Mutating a nanobody against a Microbacterium polyketide cyclase

The target is a Microbacterium protein of the polyketide cyclase / dehydrase and lipid transport family.

Target sequence: MPRQYVDVVEHIDAPAEAVFDRINELGRFNDWNPFPTMDPTTVTSNEGPTSGVGSVFLYEGRRLGKGRMEITGTERPSRLDVAMTFWTPKPSTSDVVFSITPAAAGGVDVHWIVSGEVNVRTWIMGKLFLDKMLANTFLTGLGTLKTLVESEIA

Starting nanobody, numbered sequentially along the chain: QLQLVESGGGLVQPGGSLRLSCEASGSTSGILSYAWYRQAPGKQRELVAWINVFGFPDYADSVKGRFTISRDNAKNTVYLQMNSLRPEDTAIYYCAAARPGVGGTPAHWGKGTPVTVSS

All structures and binding effects here are computed predictions, with no experimental test behind them.

The first variant changes F to Y at position 54, in the binder's CDR2, and the predicted effect is strongly detrimental. F54 rests against target M38 and M133, whereas the variant cannot be placed with confidence. Tyrosine adds only a hydroxyl, and the contacts do not explain the drop.

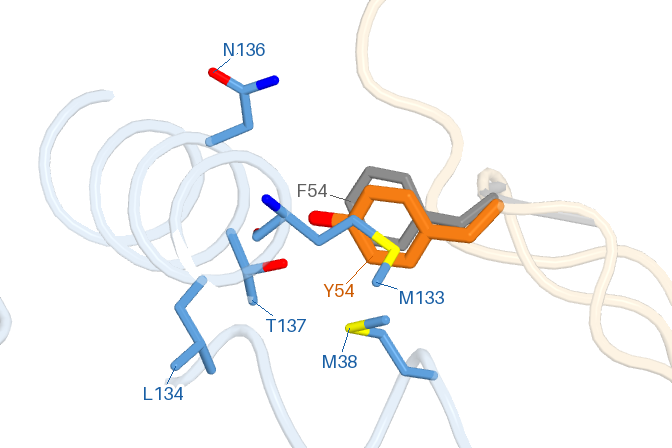
F to Y at position 54, laid onto the earlier pose near target M38 and M133, with the old side chain gray, the new one orange and target residues blue. Here and below, any dashes link polar atoms that lie close in one sampled model; the text counts only contacts that most of the models share.

The variant with R to H at position 99 and V to W at position 102, both in CDR3, shows greatly reduced predicted binding. R99 only grazes target T37, and V102 lies against target D31. No reliable pose emerges; the bulky tryptophan may be hard to accommodate, but either mutation could be responsible.

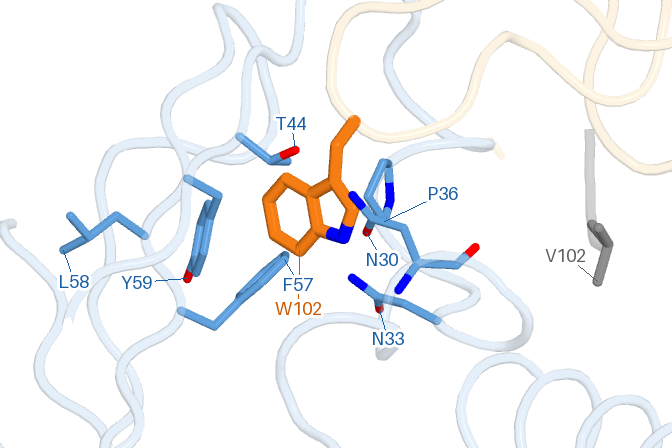
V to W at position 102, laid onto the earlier pose near target N30, N33 and P36.

Set against the starting design, P to E at position 57 in CDR2 gives a stronger predicted binder. Both residues hydrogen bond to target R63 through their backbone, so the benefit may come from releasing proline's constraint on the chain. Binder W50 trades target T41 and R62 for D39 and R63, binder N52 gains a hydrogen bond to the target's M38 backbone, and binder Y59 loses one to R62. E57 is carried forward.

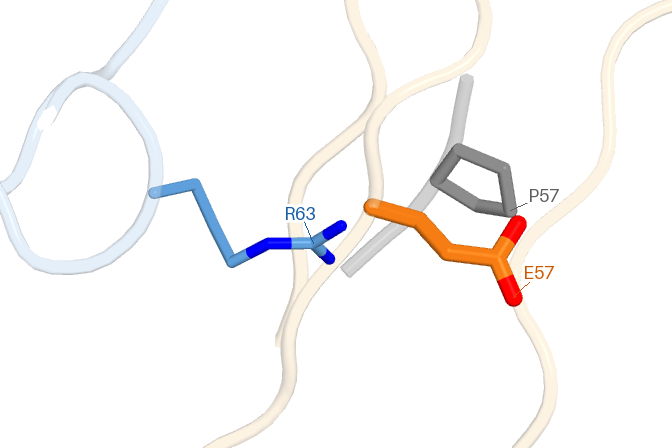
P to E at position 57, beside target R63.

With F to E at position 56 in CDR2, the binder is expected to hold the target far less tightly. F56 only brushes target R63, and although glutamate could in principle pair with that arginine, the variant has no dependable pose. A nearby opposite charge is apparently not enough.

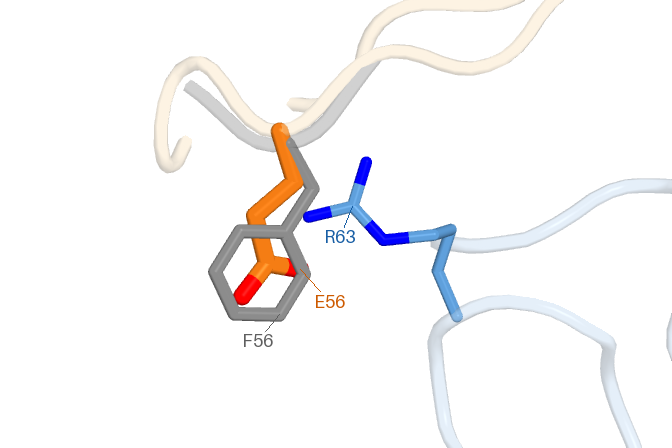
F to E at position 56, laid onto the earlier pose beside target R63.

For D to A at position 58 with A to G at position 98, the computed verdict is strongly detrimental. In CDR2, D58 forms a salt bridge with target R62 and leans on R63, while A98 in CDR3 meets target T37. The variant cannot be positioned reliably, plausibly because it gives up both a charge pair and a small packing surface.

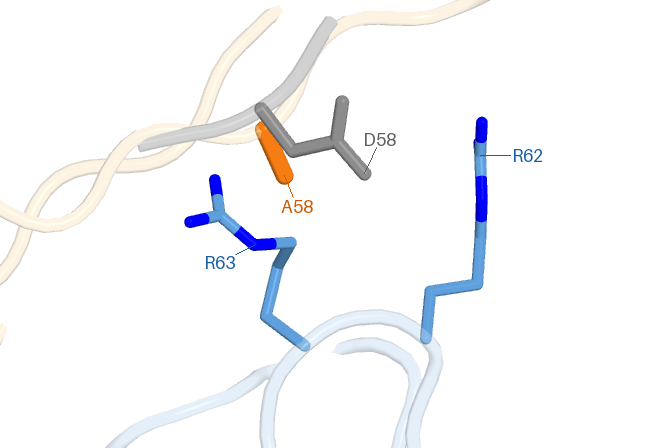
D to A at position 58, laid onto the earlier pose beside target R62 and R63.

The variant with A to L at position 98 and V to R at position 102 shows improved predicted binding. L98 keeps the contact with target T37 and also reaches P40, whose nonpolar ring suits leucine. Position 102 is peripheral before and after, with R102 just skimming target N30. The longer reach of L98 may outweigh some packing lost by binder S33 and P100, though neither mutation is tested alone. Both are kept.

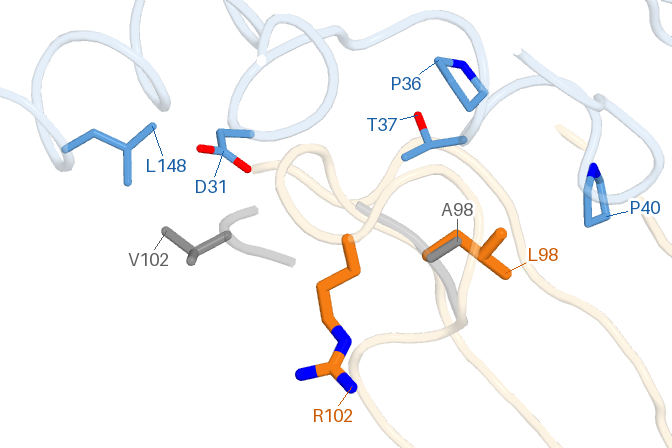
A to L at position 98 and V to R at position 102, with target D31, T37 and P40.

Compared with the best design so far, L to N at position 32 with N to S at position 52 makes a much weaker predicted binder. In CDR1, L32 spans target P34, T37, M38 and T140; asparagine hydrogen bonds to T37 but keeps only the M38 packing. The shorter S52 loses the bond to the target's M38 backbone, and binder D61 loses its salt bridge with target R62.

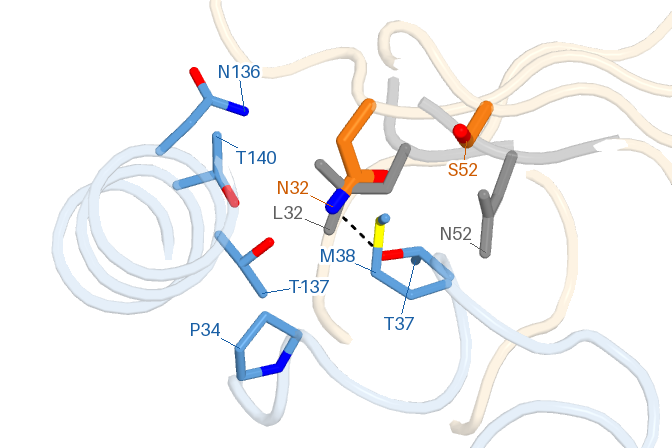
L to N at position 32 and N to S at position 52, with target P34, T37, M38 and T140.

With G to K at both positions 30 and 101, the binder is predicted to bind less tightly. In CDR1, K30 gains packing against target T140 and G143 and a hydrogen bond to the G143 backbone, while K101 in CDR3 stays at the fringe. The added contacts do not explain the decline; losing glycine's flexibility in either loop might.

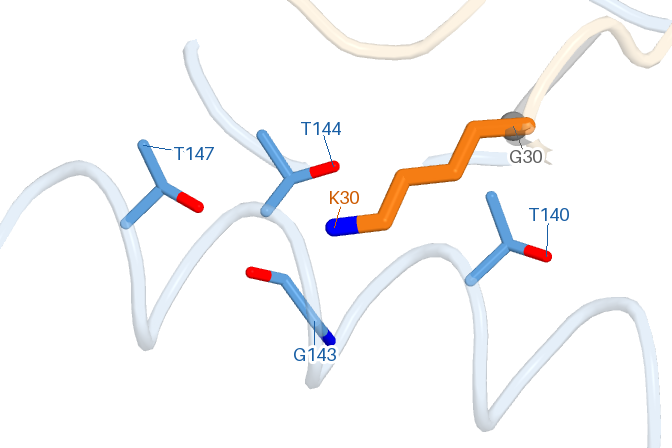
G to K at position 30, with target T140 and G143.

Next come F to I at position 54 and G to L at position 101, together predicted to be detrimental. I54 still meets target M38 and M133 but misses L134, which the phenylalanine ring reaches in the best design so far. L101 finds little to hold. New contacts from binder L32 to target T137 and binder F56 to target R63 apparently do not compensate.

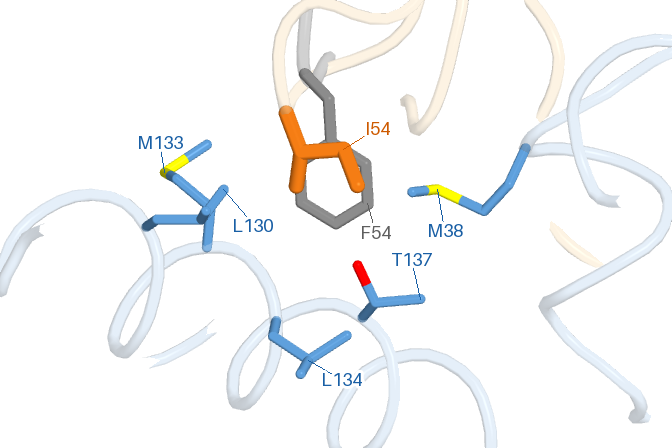
F to I at position 54, with target M38, M133 and L134.

The variant with W to K at position 50 in CDR2 shows sharply reduced predicted binding. W50 lies across target D39, P40 and R63, and with lysine no trustworthy pose remains. A thin, flexible side chain probably cannot replace the broad ring, and its positive charge may be unwelcome beside R63.

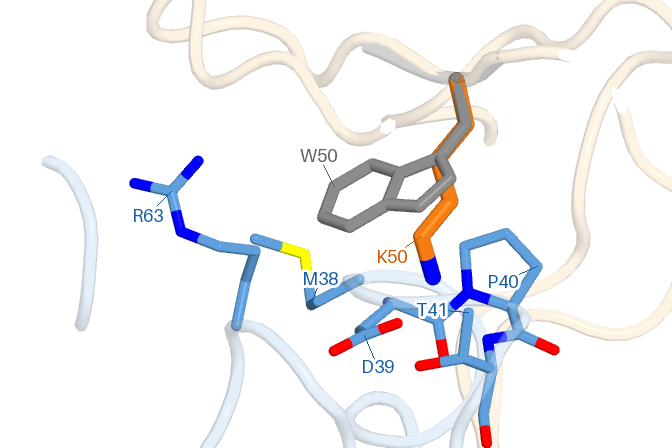
W to K at position 50, laid onto the earlier pose near target D39, P40 and R63.

Against the best design so far, L to Y at position 98 with G to N at position 101 is a far weaker binder in the model. Y98 meets target T37 and P40 as leucine does, and N101 hardly reaches target D31. However, binder L47 loses target P40 and binder E57 loses its bond to target R63, suggesting that the pair disturbs how the binder sits.

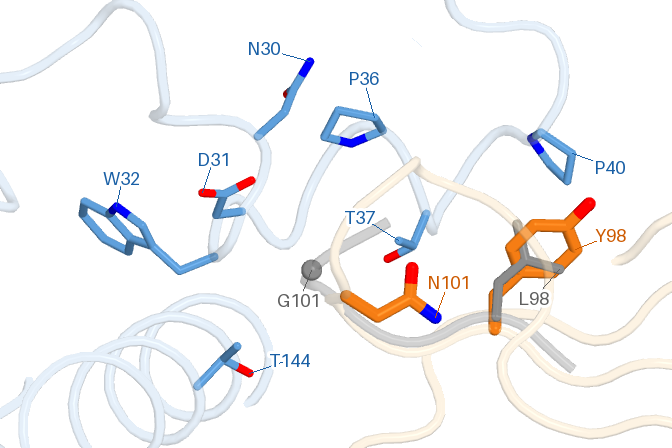
L to Y at position 98 and G to N at position 101, with target D31, T37 and P40.

With N to W at position 52 and G to N at position 101, binding is expected to be much looser. W52 touches target M38, M133 and T137 but gives up the hydrogen bond to the M38 backbone, while N101 stays marginal. Binder L32 and W50 both lose contacts, perhaps because the large ring displaces its neighbors.

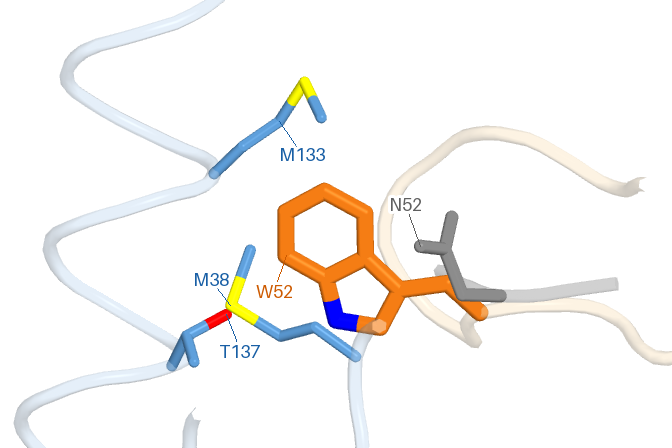
N to W at position 52, with target M38, M133 and T137.

For F to Y at position 54 with F to I at position 56, the predicted effect is beneficial. Y54 loses target L134 but keeps M38 and M133, and it adds hydrogen bonds to the target's M133 and T137 backbones and N136 and T137 side chains. I56 settles against target R63, which F56 only brushes. The same tyrosine fares badly in the starting design, so its value seems to depend on I56, the mutations kept since then, or both. Y54 and I56 are carried forward.

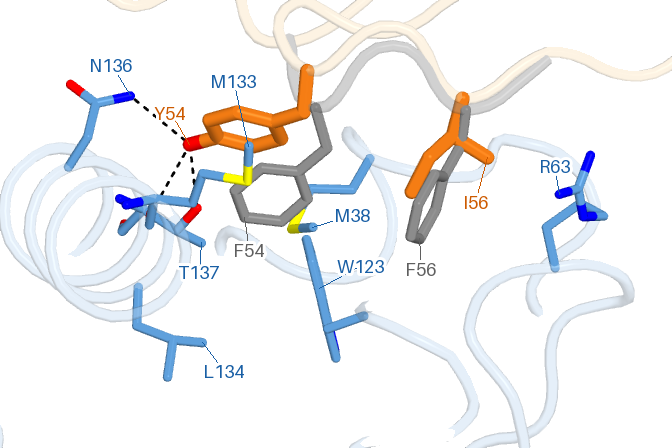
F to Y at position 54 and F to I at position 56, with target M38, R63, M133, N136 and T137.

The variant with N to L at position 52 and G to T at position 103 shows greatly reduced predicted binding. Leucine still touches target M38, but its side chain cannot hydrogen bond. Binder Y54 also loses target M38 and its bonds to the M133 and T137 backbones. New packing, including T103 in CDR3 against target P36, appears a poor exchange.

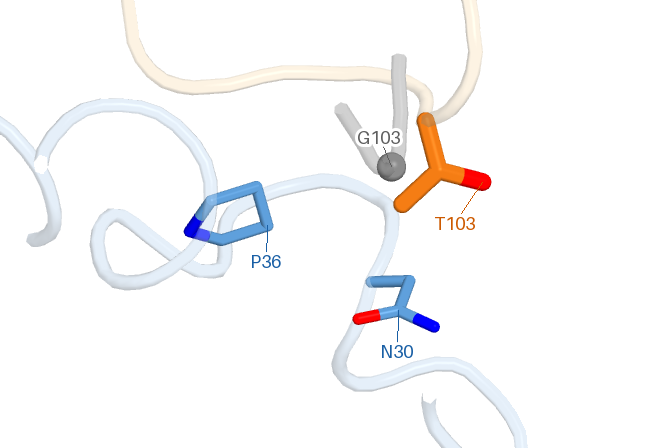
G to T at position 103, with target N30 and P36.

Set against the best design so far, S to N at position 33 with P to T at position 100 gives a much weaker predicted binder. S33 in CDR1 hydrogen bonds to the backbone of target T37, and P100 in CDR3 nestles among target P34, T37, T140 and T144. The variant has no convincing pose, possibly because the fit needs serine's small size, proline's rigid ring, or both.

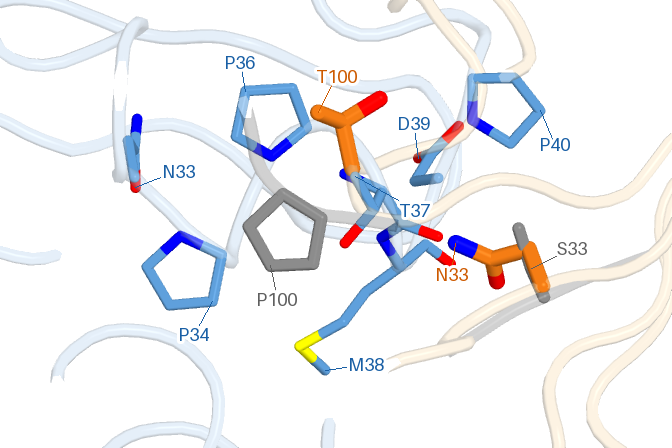
S to N at position 33 and P to T at position 100, laid onto the earlier pose near target P34, T37 and M38.

With E to Q at position 57 and G to Y at position 101, the binder is predicted to bind far less tightly. Q57 preserves the backbone hydrogen bond to target R63, and Y101, like glycine, makes only glancing contacts, including target N30 and D31. The contacts leave this drop unexplained.

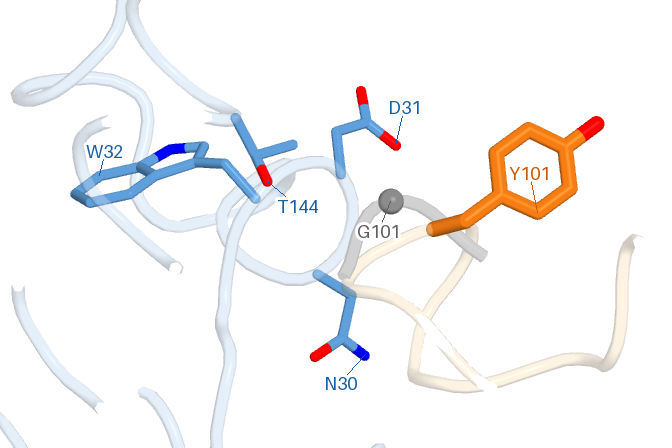
G to Y at position 101, with target N30, D31, W32 and T144.

For W to K at position 50 with Y to F at position 54, the computed verdict is strongly detrimental. The pair removes the ring lying across target D39, P40 and R63 and the hydroxyl near target N136 and T137, leaving no reliable pose. K50 is already very damaging alone, so this says little about the hydroxyl's worth.

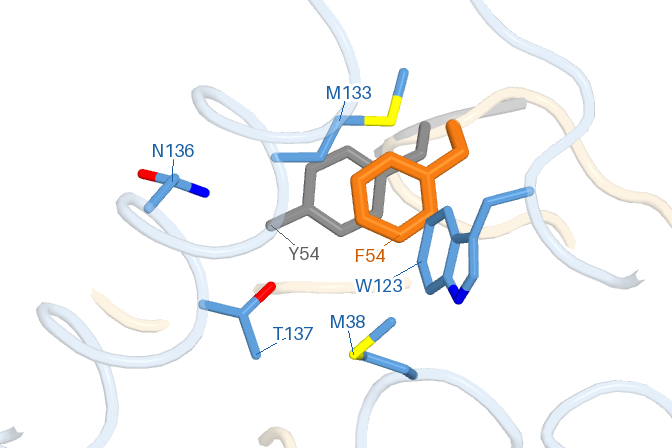
Y to F at position 54, laid onto the earlier pose near target M133, N136 and T137.

The best design overall carries Y54, I56, E57, L98 and R102, and is predicted to bind far better than the start, with a confidently modeled interface.

Final sequence: QLQLVESGGGLVQPGGSLRLSCEASGSTSGILSYAWYRQAPGKQRELVAWINVYGIEDYADSVKGRFTISRDNAKNTVYLQMNSLRPEDTAIYYCAALRPGRGGTPAHWGKGTPVTVSS

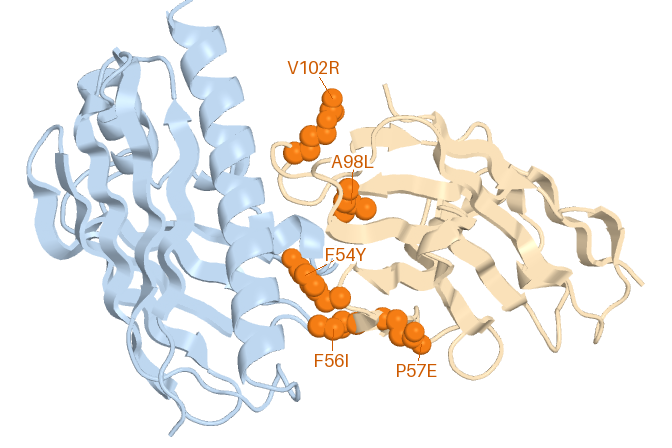
The whole final complex, with the target pale blue, the binder pale orange and side chains that differ from the start as orange spheres.

The predictions favor a binder that covers the target's P34 to P40 stretch with nonpolar side chains: L32, L47, W50, L98 and P100, with the most direct evidence for W50. Small polar residues, S33 and N52, hydrogen bond to the backbone of that same stretch. Y54 combines aromatic packing with hydrogen bonds around target M133 to T137, but is favored only in the later design, alongside I56. Facing target R62 and R63, the favored set is a nonpolar I56 and acidic E57, D58 and D61.

The predictions argue against lysine at binder position 50 and glutamate at 56. They also suggest keeping N52 and G101, since every variant replacing either does worse, although each carries a second mutation. Extra contacts are best avoided when they cost the hydrogen bonds and packing already in place.